Fitting a nanobody to a LexA family protein

An exposed beta strand bordered by acidic loops poses two chemical problems for a binder. Its nonpolar side chains need close-fitting cover, while the nearby carboxylates need water or polar partners to make up for its loss. The site considered here, on a LexA family protein from Erysipelotrichales, has this mixed character, and the binder is a 124-residue nanobody. Every structure and binding outcome below is computed, and none has been measured.

Target sequence: MPTSYKEYFANYAKGDSMIGAGINDGDLLVFEKTNVLDNGSIGAFCVDNEEAVCKRIRKSEQGLIMLLPANEKYDPIIVDVENTCFRIVGKLALVISKR

Starting nanobody: QVQLQESGGGLVQAGGSLRLSCAASGRTFSIFYMGWFRQAPGKEREFVAAIILGSGKTYDADSVKGRFAISRDNAKNTVYLQMNSLKPEDTAVYYCAASGRKVLSTNSERYSYWGQGTQVTVSS

A model of the two together, with the target as the first chain:
Amino acid sequence: MPTSYKEYFANYAKGDSMIGAGINDGDLLVFEKTNVLDNGSIGAFCVDNEEAVCKRIRKSEQGLIMLLPANEKYDPIIVDVENTCFRIVGKLALVISKR
Amino acid sequence: QVQLQESGGGLVQAGGSLRLSCAASGRTFSIFYMGWFRQAPGKEREFVAAIILGSGKTYDADSVKGRFAISRDNAKNTVYLQMNSLKPEDTAVYYCAASGRKVLSTNSERYSYWGQGTQVTVSS
Repeated sequence: MPTSYKEYFANYAKGDSMIGAGINDGDLLVFEKTNVLDNGSIGAFCVDNEEAVCKRIRKSEQGLIMLLPANEKYDPIIVDVENTCFRIVGKLALVISKR
Repeated sequence: QVQLQESGGGLVQAGGSLRLSCAASGRTFSIFYMGWFRQAPGKEREFVAAIILGSGKTYDADSVKGRFAISRDNAKNTVYLQMNSLKPEDTAVYYCAASGRKVLSTNSERYSYWGQGTQVTVSS
């Protein structure tokens, strides 16, 4: 019989680039594994085979992928998928804050 | 390895237009994107716009979106910044910059090559 399920993974937030989205350094982030995200969603992404980052994804009018921080101290990561390896790794499902 | 030369700066009245040019020379095959930064006296260097040389896709800072347009002429190894509806707050030294990195950035530290700058002054 066919079954459907969702796979999840977790990682700790590093740094403060997403504090405007309620994600603080050291929070446990739970992601649903997926390679599809809606515009404006928070997810985990790999760019140029480097360590995954947690950002908000948006697509520009020109078709560039923008990985946006939620902190004015940080700059967007802007990717042209025609020239740079880019993967969606997961969709943020849950933030577990430390106390 | 890559030299950048800006031109086109000057004095212009508010509401006016200018077009900046940046000619690249040397090992230009090694650069992936080019852009413009600006620096007003006493302020940090600020990202303005960038263009990916291979695809022609562009990214503009919010402060200039709809007023400035970056473009390229790959045959001349030149990028342009068309500046329209200029305001006194656009007054700055404008710097051309280039990067061989494959990820476009608004952070000046990611750009390896810089021009000498060209002054743009917008009078009220």

Residues are numbered sequentially along each chain, not by an antibody scheme. The target's strands present V47, L64, M66, I77, I78 and V79, and its loops supply the acidic D48, D75, D80 and E82, along with Q62, P76, N83 and T84.

In the starting nanobody, CDR2 surrounds target D80: I52 rests against it, S55 donates a hydrogen bond, and K57 forms salt bridges to both D80 and E82. Binder Y59 covers target M66 and I78. In CDR3, L104 pairs backbone to backbone with target I78, K102 makes a backbone hydrogen bond to T84, and T106 hydrogen-bonds to D75. F32 of CDR1 lies against target N83. Each variant is made from, and compared with, the best design so far, called the baseline. Swaps always refer to binder residues.

The first variant combines T58V in CDR2 with L104V in CDR3, and its predicted binding is weaker. T58 only grazes target Q62 and L64, whereas L104 both lies against I78 and bonds to its backbone. Valine is shorter than leucine and branches at the beta carbon, next to the main chain, so it may cover I78 poorly. The model finds no reliable pose, however, and either swap could be responsible.

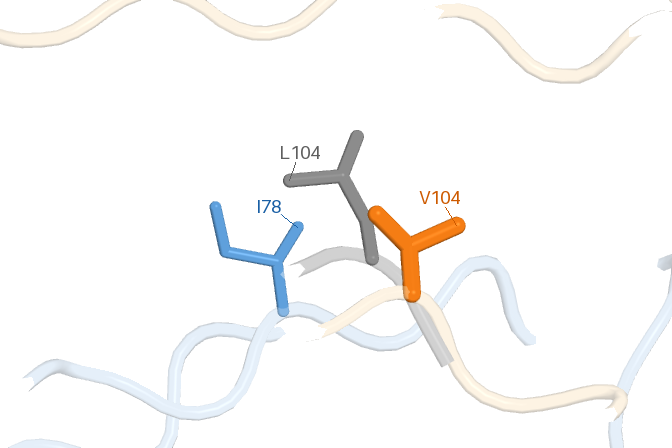
L104V beside target I78, with the old side chain in gray, the new one in orange and target residues in blue. These views use one predicted model apiece and draw its polar contacts as dashes; a bond that most other predictions lack is treated as absent in the text.

With T58F alone, the nanobody is predicted to bind better. Where threonine hardly reaches the target, phenylalanine settles against Q62. A broad ring can lie along a glutamine side chain, and this added contact probably explains the gain. F58 enters the baseline.

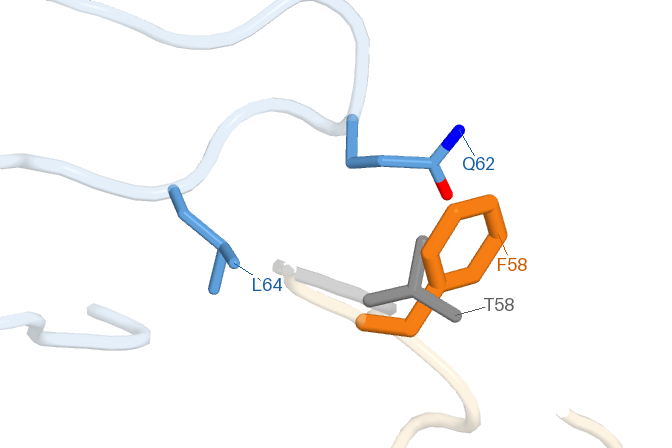
T58F with target Q62 and L64.

Pairing I52V in CDR2 with V103T in CDR3 gives a design expected to be a stronger binder. V52 still rests on target D80, and T103 lies against I77 as valine did. Both swaps reduce nonpolar surface while keeping a beta-branched shape, which may suit an acidic neighborhood. Binder K102 also gains packing against target D48. The credit cannot be divided, and both swaps are kept.

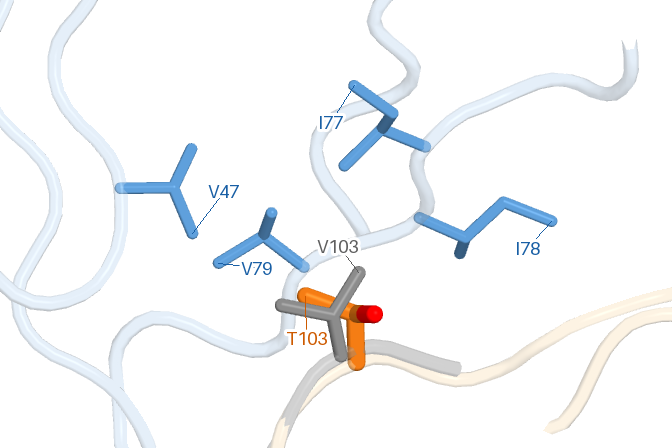
V103T among target V47, I77, I78 and V79.

The swaps F58M and K102N make the nanobody far less likely to bind, by the model. In the baseline, K102 lies along target D48 and forms a salt bridge with it, besides its backbone hydrogen bond to T84. Asparagine is too short to copy that reach and carries no charge. Losing the salt bridge is a plausible cause, but the ring on Q62 goes too, and no dependable pose emerges to separate the effects.

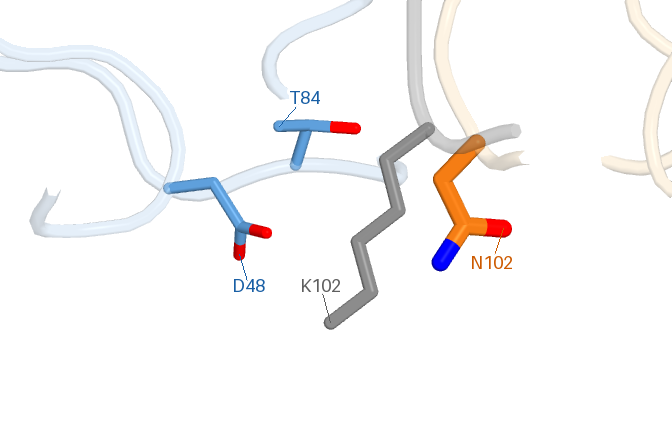
K102N near target D48 and T84, with the variant laid onto the earlier design's pose.

Predicted binding is also much weaker for K102F with S108T, both in CDR3. S108 has no steady contact with the target, so suspicion falls on position 102. Phenylalanine offers bulk but nothing to pair with the carboxylate of target D48. This variant cannot be placed with confidence either. Two unlike replacements for lysine now point to a need for positive charge, although neither is tested alone.

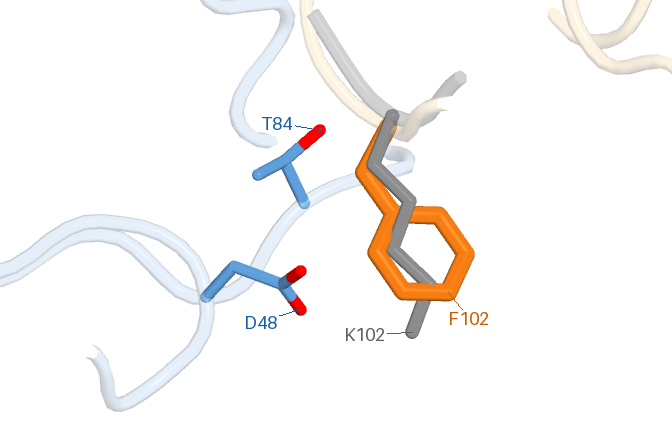
K102F near target D48 and T84.

The single swap L104Y is predicted to bind far worse. Leucine covers target I78 while its main chain pairs with that same residue, an arrangement that demands close approach. A rigid tyrosine ring may be too large to allow it. With no convincing pose, the clash remains an inference, but the loss belongs to position 104 alone.

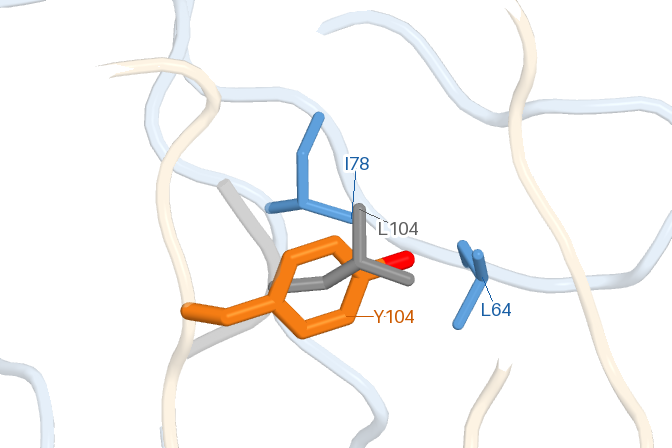
L104Y beside target L64 and I78.

When Y59L in CDR2 is joined to T106V in CDR3, predicted binding is stronger. Y59 lies on target M66 and I78, while the smaller leucine only brushes these and L64. T106 by now makes only glancing contact with target D75, P76 and I78, and valine merely skims D75. The contacts do not explain the improvement, since none becomes firmer. Both swaps pass into the baseline.

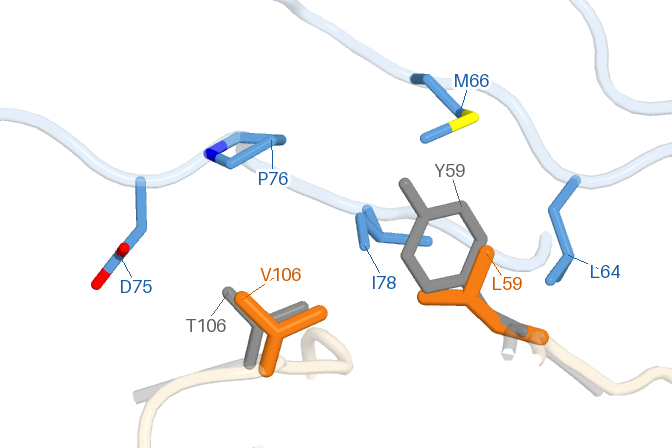
Y59L and T106V with target L64, M66, D75, P76 and I78.

A variant carrying V52K and L104I is expected to be a much weaker binder. A lysine near target D80 might seem attractive, but binder S55 and K57 already serve that carboxylate, and a long charged chain could crowd the space valine fills. Isoleucine, like the valine tried earlier at 104, brings a branch close to the backbone that pairs with target I78. Either could do the harm, and the model yields no trustworthy pose.

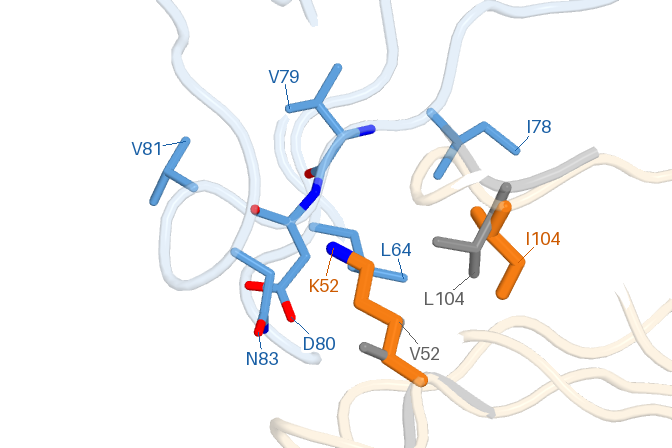
V52K and L104I near target L64, I78, V79, D80, V81 and N83, with the variant laid onto the earlier design's pose.

F29D in CDR1 together with L104M leaves predicted binding about the same. Neither residue at 29 touches the target steadily. Methionine preserves the backbone pairing and packing at target I78 and extends to L64, while binder Y33 gains a hydrogen bond to target N83. Position 104 thus appears to accept a flexible nonpolar chain that, like leucine, has no beta branch. The added contacts bring no net gain, and the baseline stands.

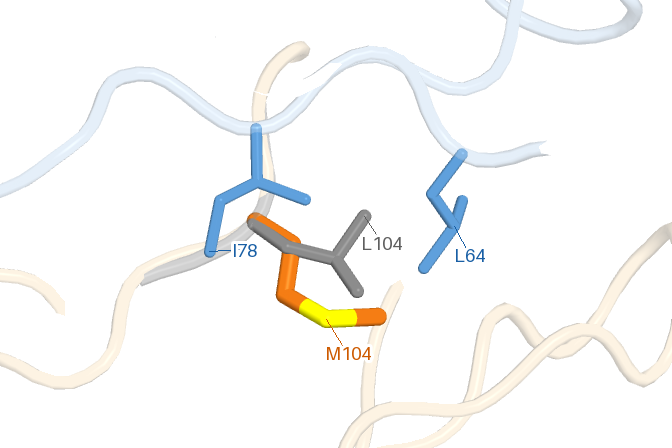
L104M beside target L64 and I78.

The nanobody is predicted to bind worse with G54H in CDR2 and T103I in CDR3. Histidine only grazes target E82 and N83, adding little to glycine's faint contact with N83. Isoleucine packs against target V47, whereas threonine, like the original valine, lies on I77. The larger side chain may fit less well there, though replacing a glycine can also strain a loop.

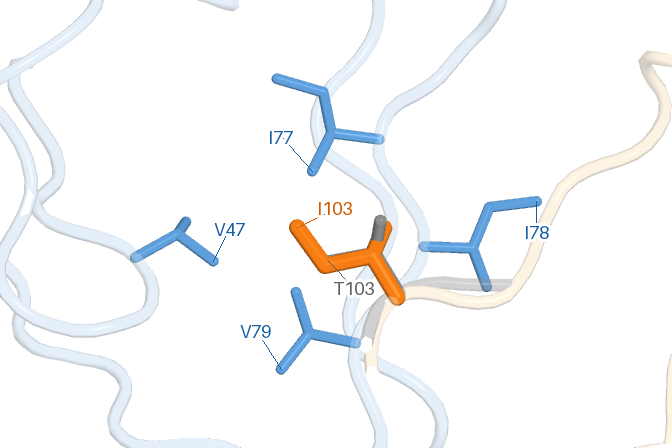
T103I among target V47, I77, I78 and V79.

Swapping the CDR3 neighbors together, S105L and V106I, makes predicted binding far weaker. Both old residues lightly touch target D75. Isoleucine now packs on P76, but leucine finds no steady partner. Extra nonpolar bulk may disturb this stretch of the loop beside an acidic residue, though the contacts alone do not account for so large a loss.

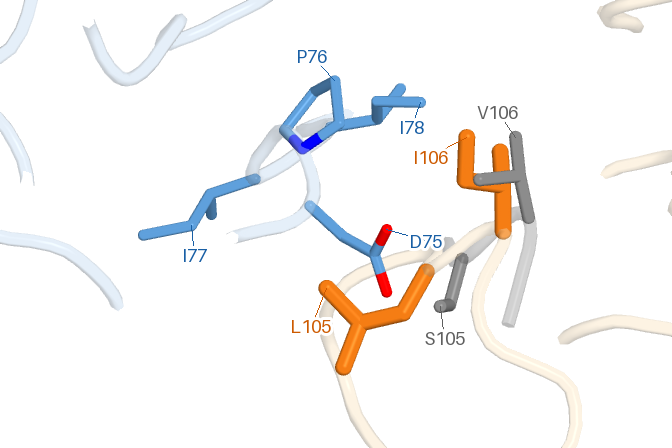
V106I and S105L with target D75, P76, I77 and I78.

L104M returns with F32S in CDR1, and the design is more likely to bind, by the model. M104 keeps the backbone pairing and packing at target I78, and binder L59 now settles onto M66. F32 has only a faint contact with target N83 in the baseline, as does the serine that replaces it, so an underused ring is removed. Since L104M made no difference alongside F29D, F32S may supply the gain, but neither swap is isolated. Both are carried forward.

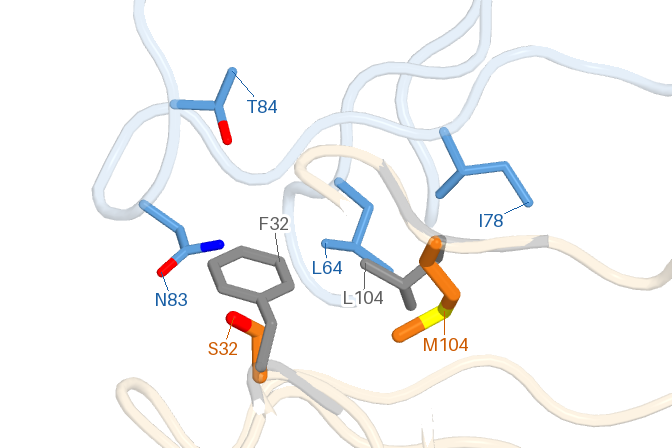
L104M and F32S with target L64, I78, N83 and T84.

S55A combined with L59Y, which restores the original tyrosine, is expected to give a far weaker binder. Tyrosine covers target I78 as well as M66, but alanine cannot donate serine's hydrogen bond to D80 and only skirts D80 and E82. Binder N107 also loses its packing on target D75. Earlier baselines tolerated tyrosine, so the missing hydroxyl is the likelier cause, although the reversal may contribute.

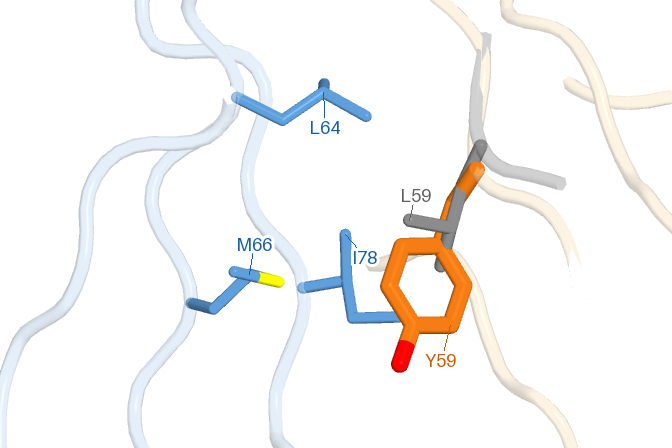
L59Y with target L64, M66 and I78.

With L59S and T103L, the nanobody is much less likely to bind, by the model. Serine is small and polar, a poor substitute for leucine on target M66. Leucine at 103 is larger than the threonine on target I77, recalling the earlier loss with isoleucine. Both explanations are tentative because the variant has no reliable pose.

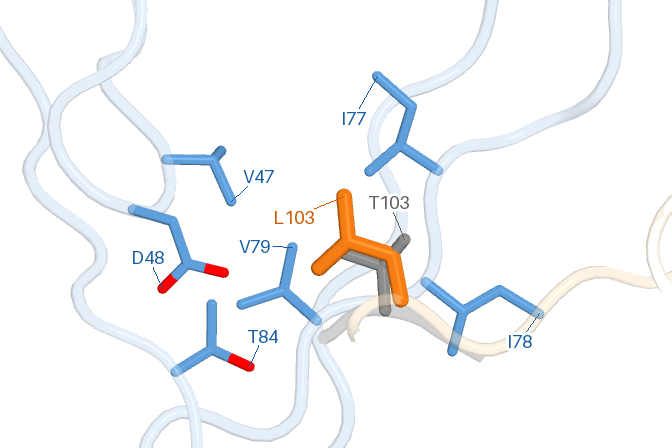
T103L among target V47, D48, I77, I78, V79 and T84.

F58R on its own leaves the nanobody about as likely to bind, by the model. Arginine lies against target Q62 just as phenylalanine does. Both have a flat group at the end of a sizable side chain, so shape may matter more here than charge. The baseline retains F58.

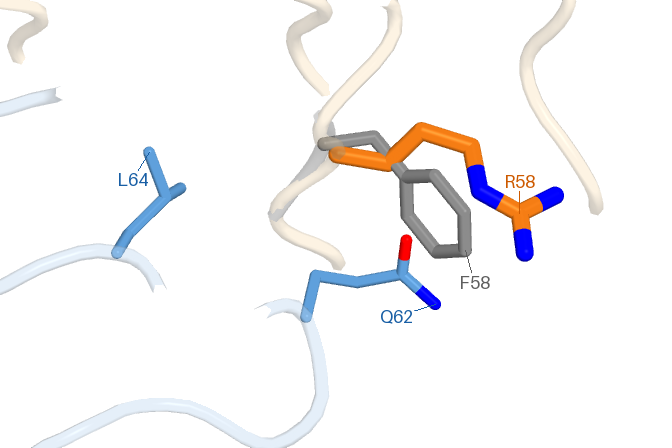
F58R with target Q62 and L64.

Y33T in CDR1 with F58L is predicted to bind far worse, and the model cannot settle on a pose. Y33 only brushes target N83 and T84, though its ring might help support the binding loops. Leucine lacks the flat face that phenylalanine and arginine can offer Q62. Valine and methionine at 58 also appeared in losing variants, but each of these three came with another swap.

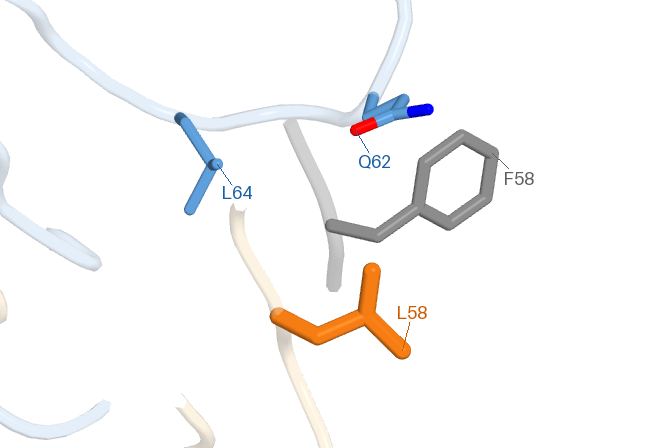
F58L with target Q62 and L64.

For S55N in CDR2 with N107G in CDR3, predicted binding is much weaker. Asparagine at 55 hydrogen-bonds to target E82 as well as D80, and binder L59 gains contact with I78, but V52 and K57 lose their packing on D80. Glycine gives up the hydrogen bond and packing that N107 provides at target D75, and binder E109 comes close to that like-charged residue. The disruption at both aspartates seems to outweigh the new contacts, and the baseline is unchanged.

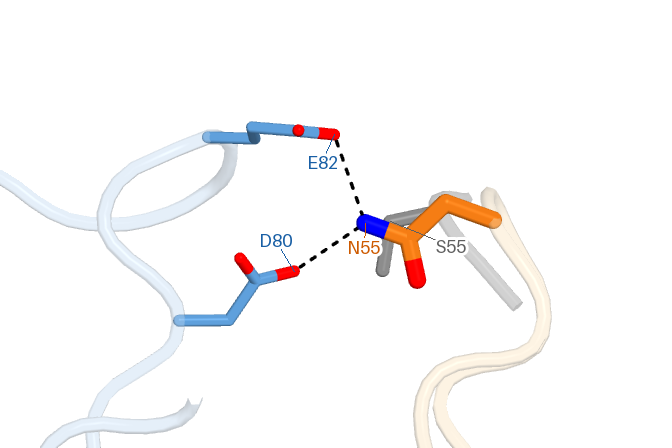
S55N with target D80 and E82.

The best design overall therefore carries F32S, I52V, T58F, Y59L, V103T, L104M and T106V. It is predicted to bind far better than the starting nanobody, with moderate confidence in the modelled interface.

Final nanobody: QVQLQESGGGLVQAGGSLRLSCAASGRTFSISYMGWFRQAPGKEREFVAAIVLGSGKFLDADSVKGRFAISRDNAKNTVYLQMNSLKPEDTAVYYCAASGRKTMSVNSERYSYWGQGTQVTVSS

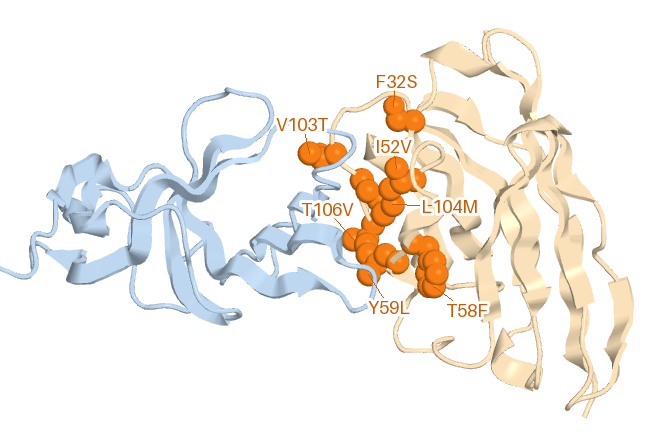
The final complex, with the target in pale blue, the binder in pale orange and side chains that differ from the start as orange spheres.

The predictions favor a binder that pairs its backbone with target I78 and covers that residue with leucine or methionine at position 104. Around this center, they favor a small residue such as threonine at 103 against target I77, leucine at 59 against M66, and a large, flat-ended side chain, phenylalanine or arginine, at 58 against Q62. The acidic rim appears to want well-placed polar partners: binder K102 for target D48, S55 for D80, K57 for D80 and E82, and N107 for D75. Compact valines at 52 and 106 rest against D80 and D75.

The clearest thing to avoid is tyrosine at 104. Evidence from paired swaps also argues against beta branching there, added bulk at 103, 105 and 106, lysine at 52, and replacing S55, K102 or N107. In these models, close fit on the strand and intact partners for the carboxylates count for more than additional contact.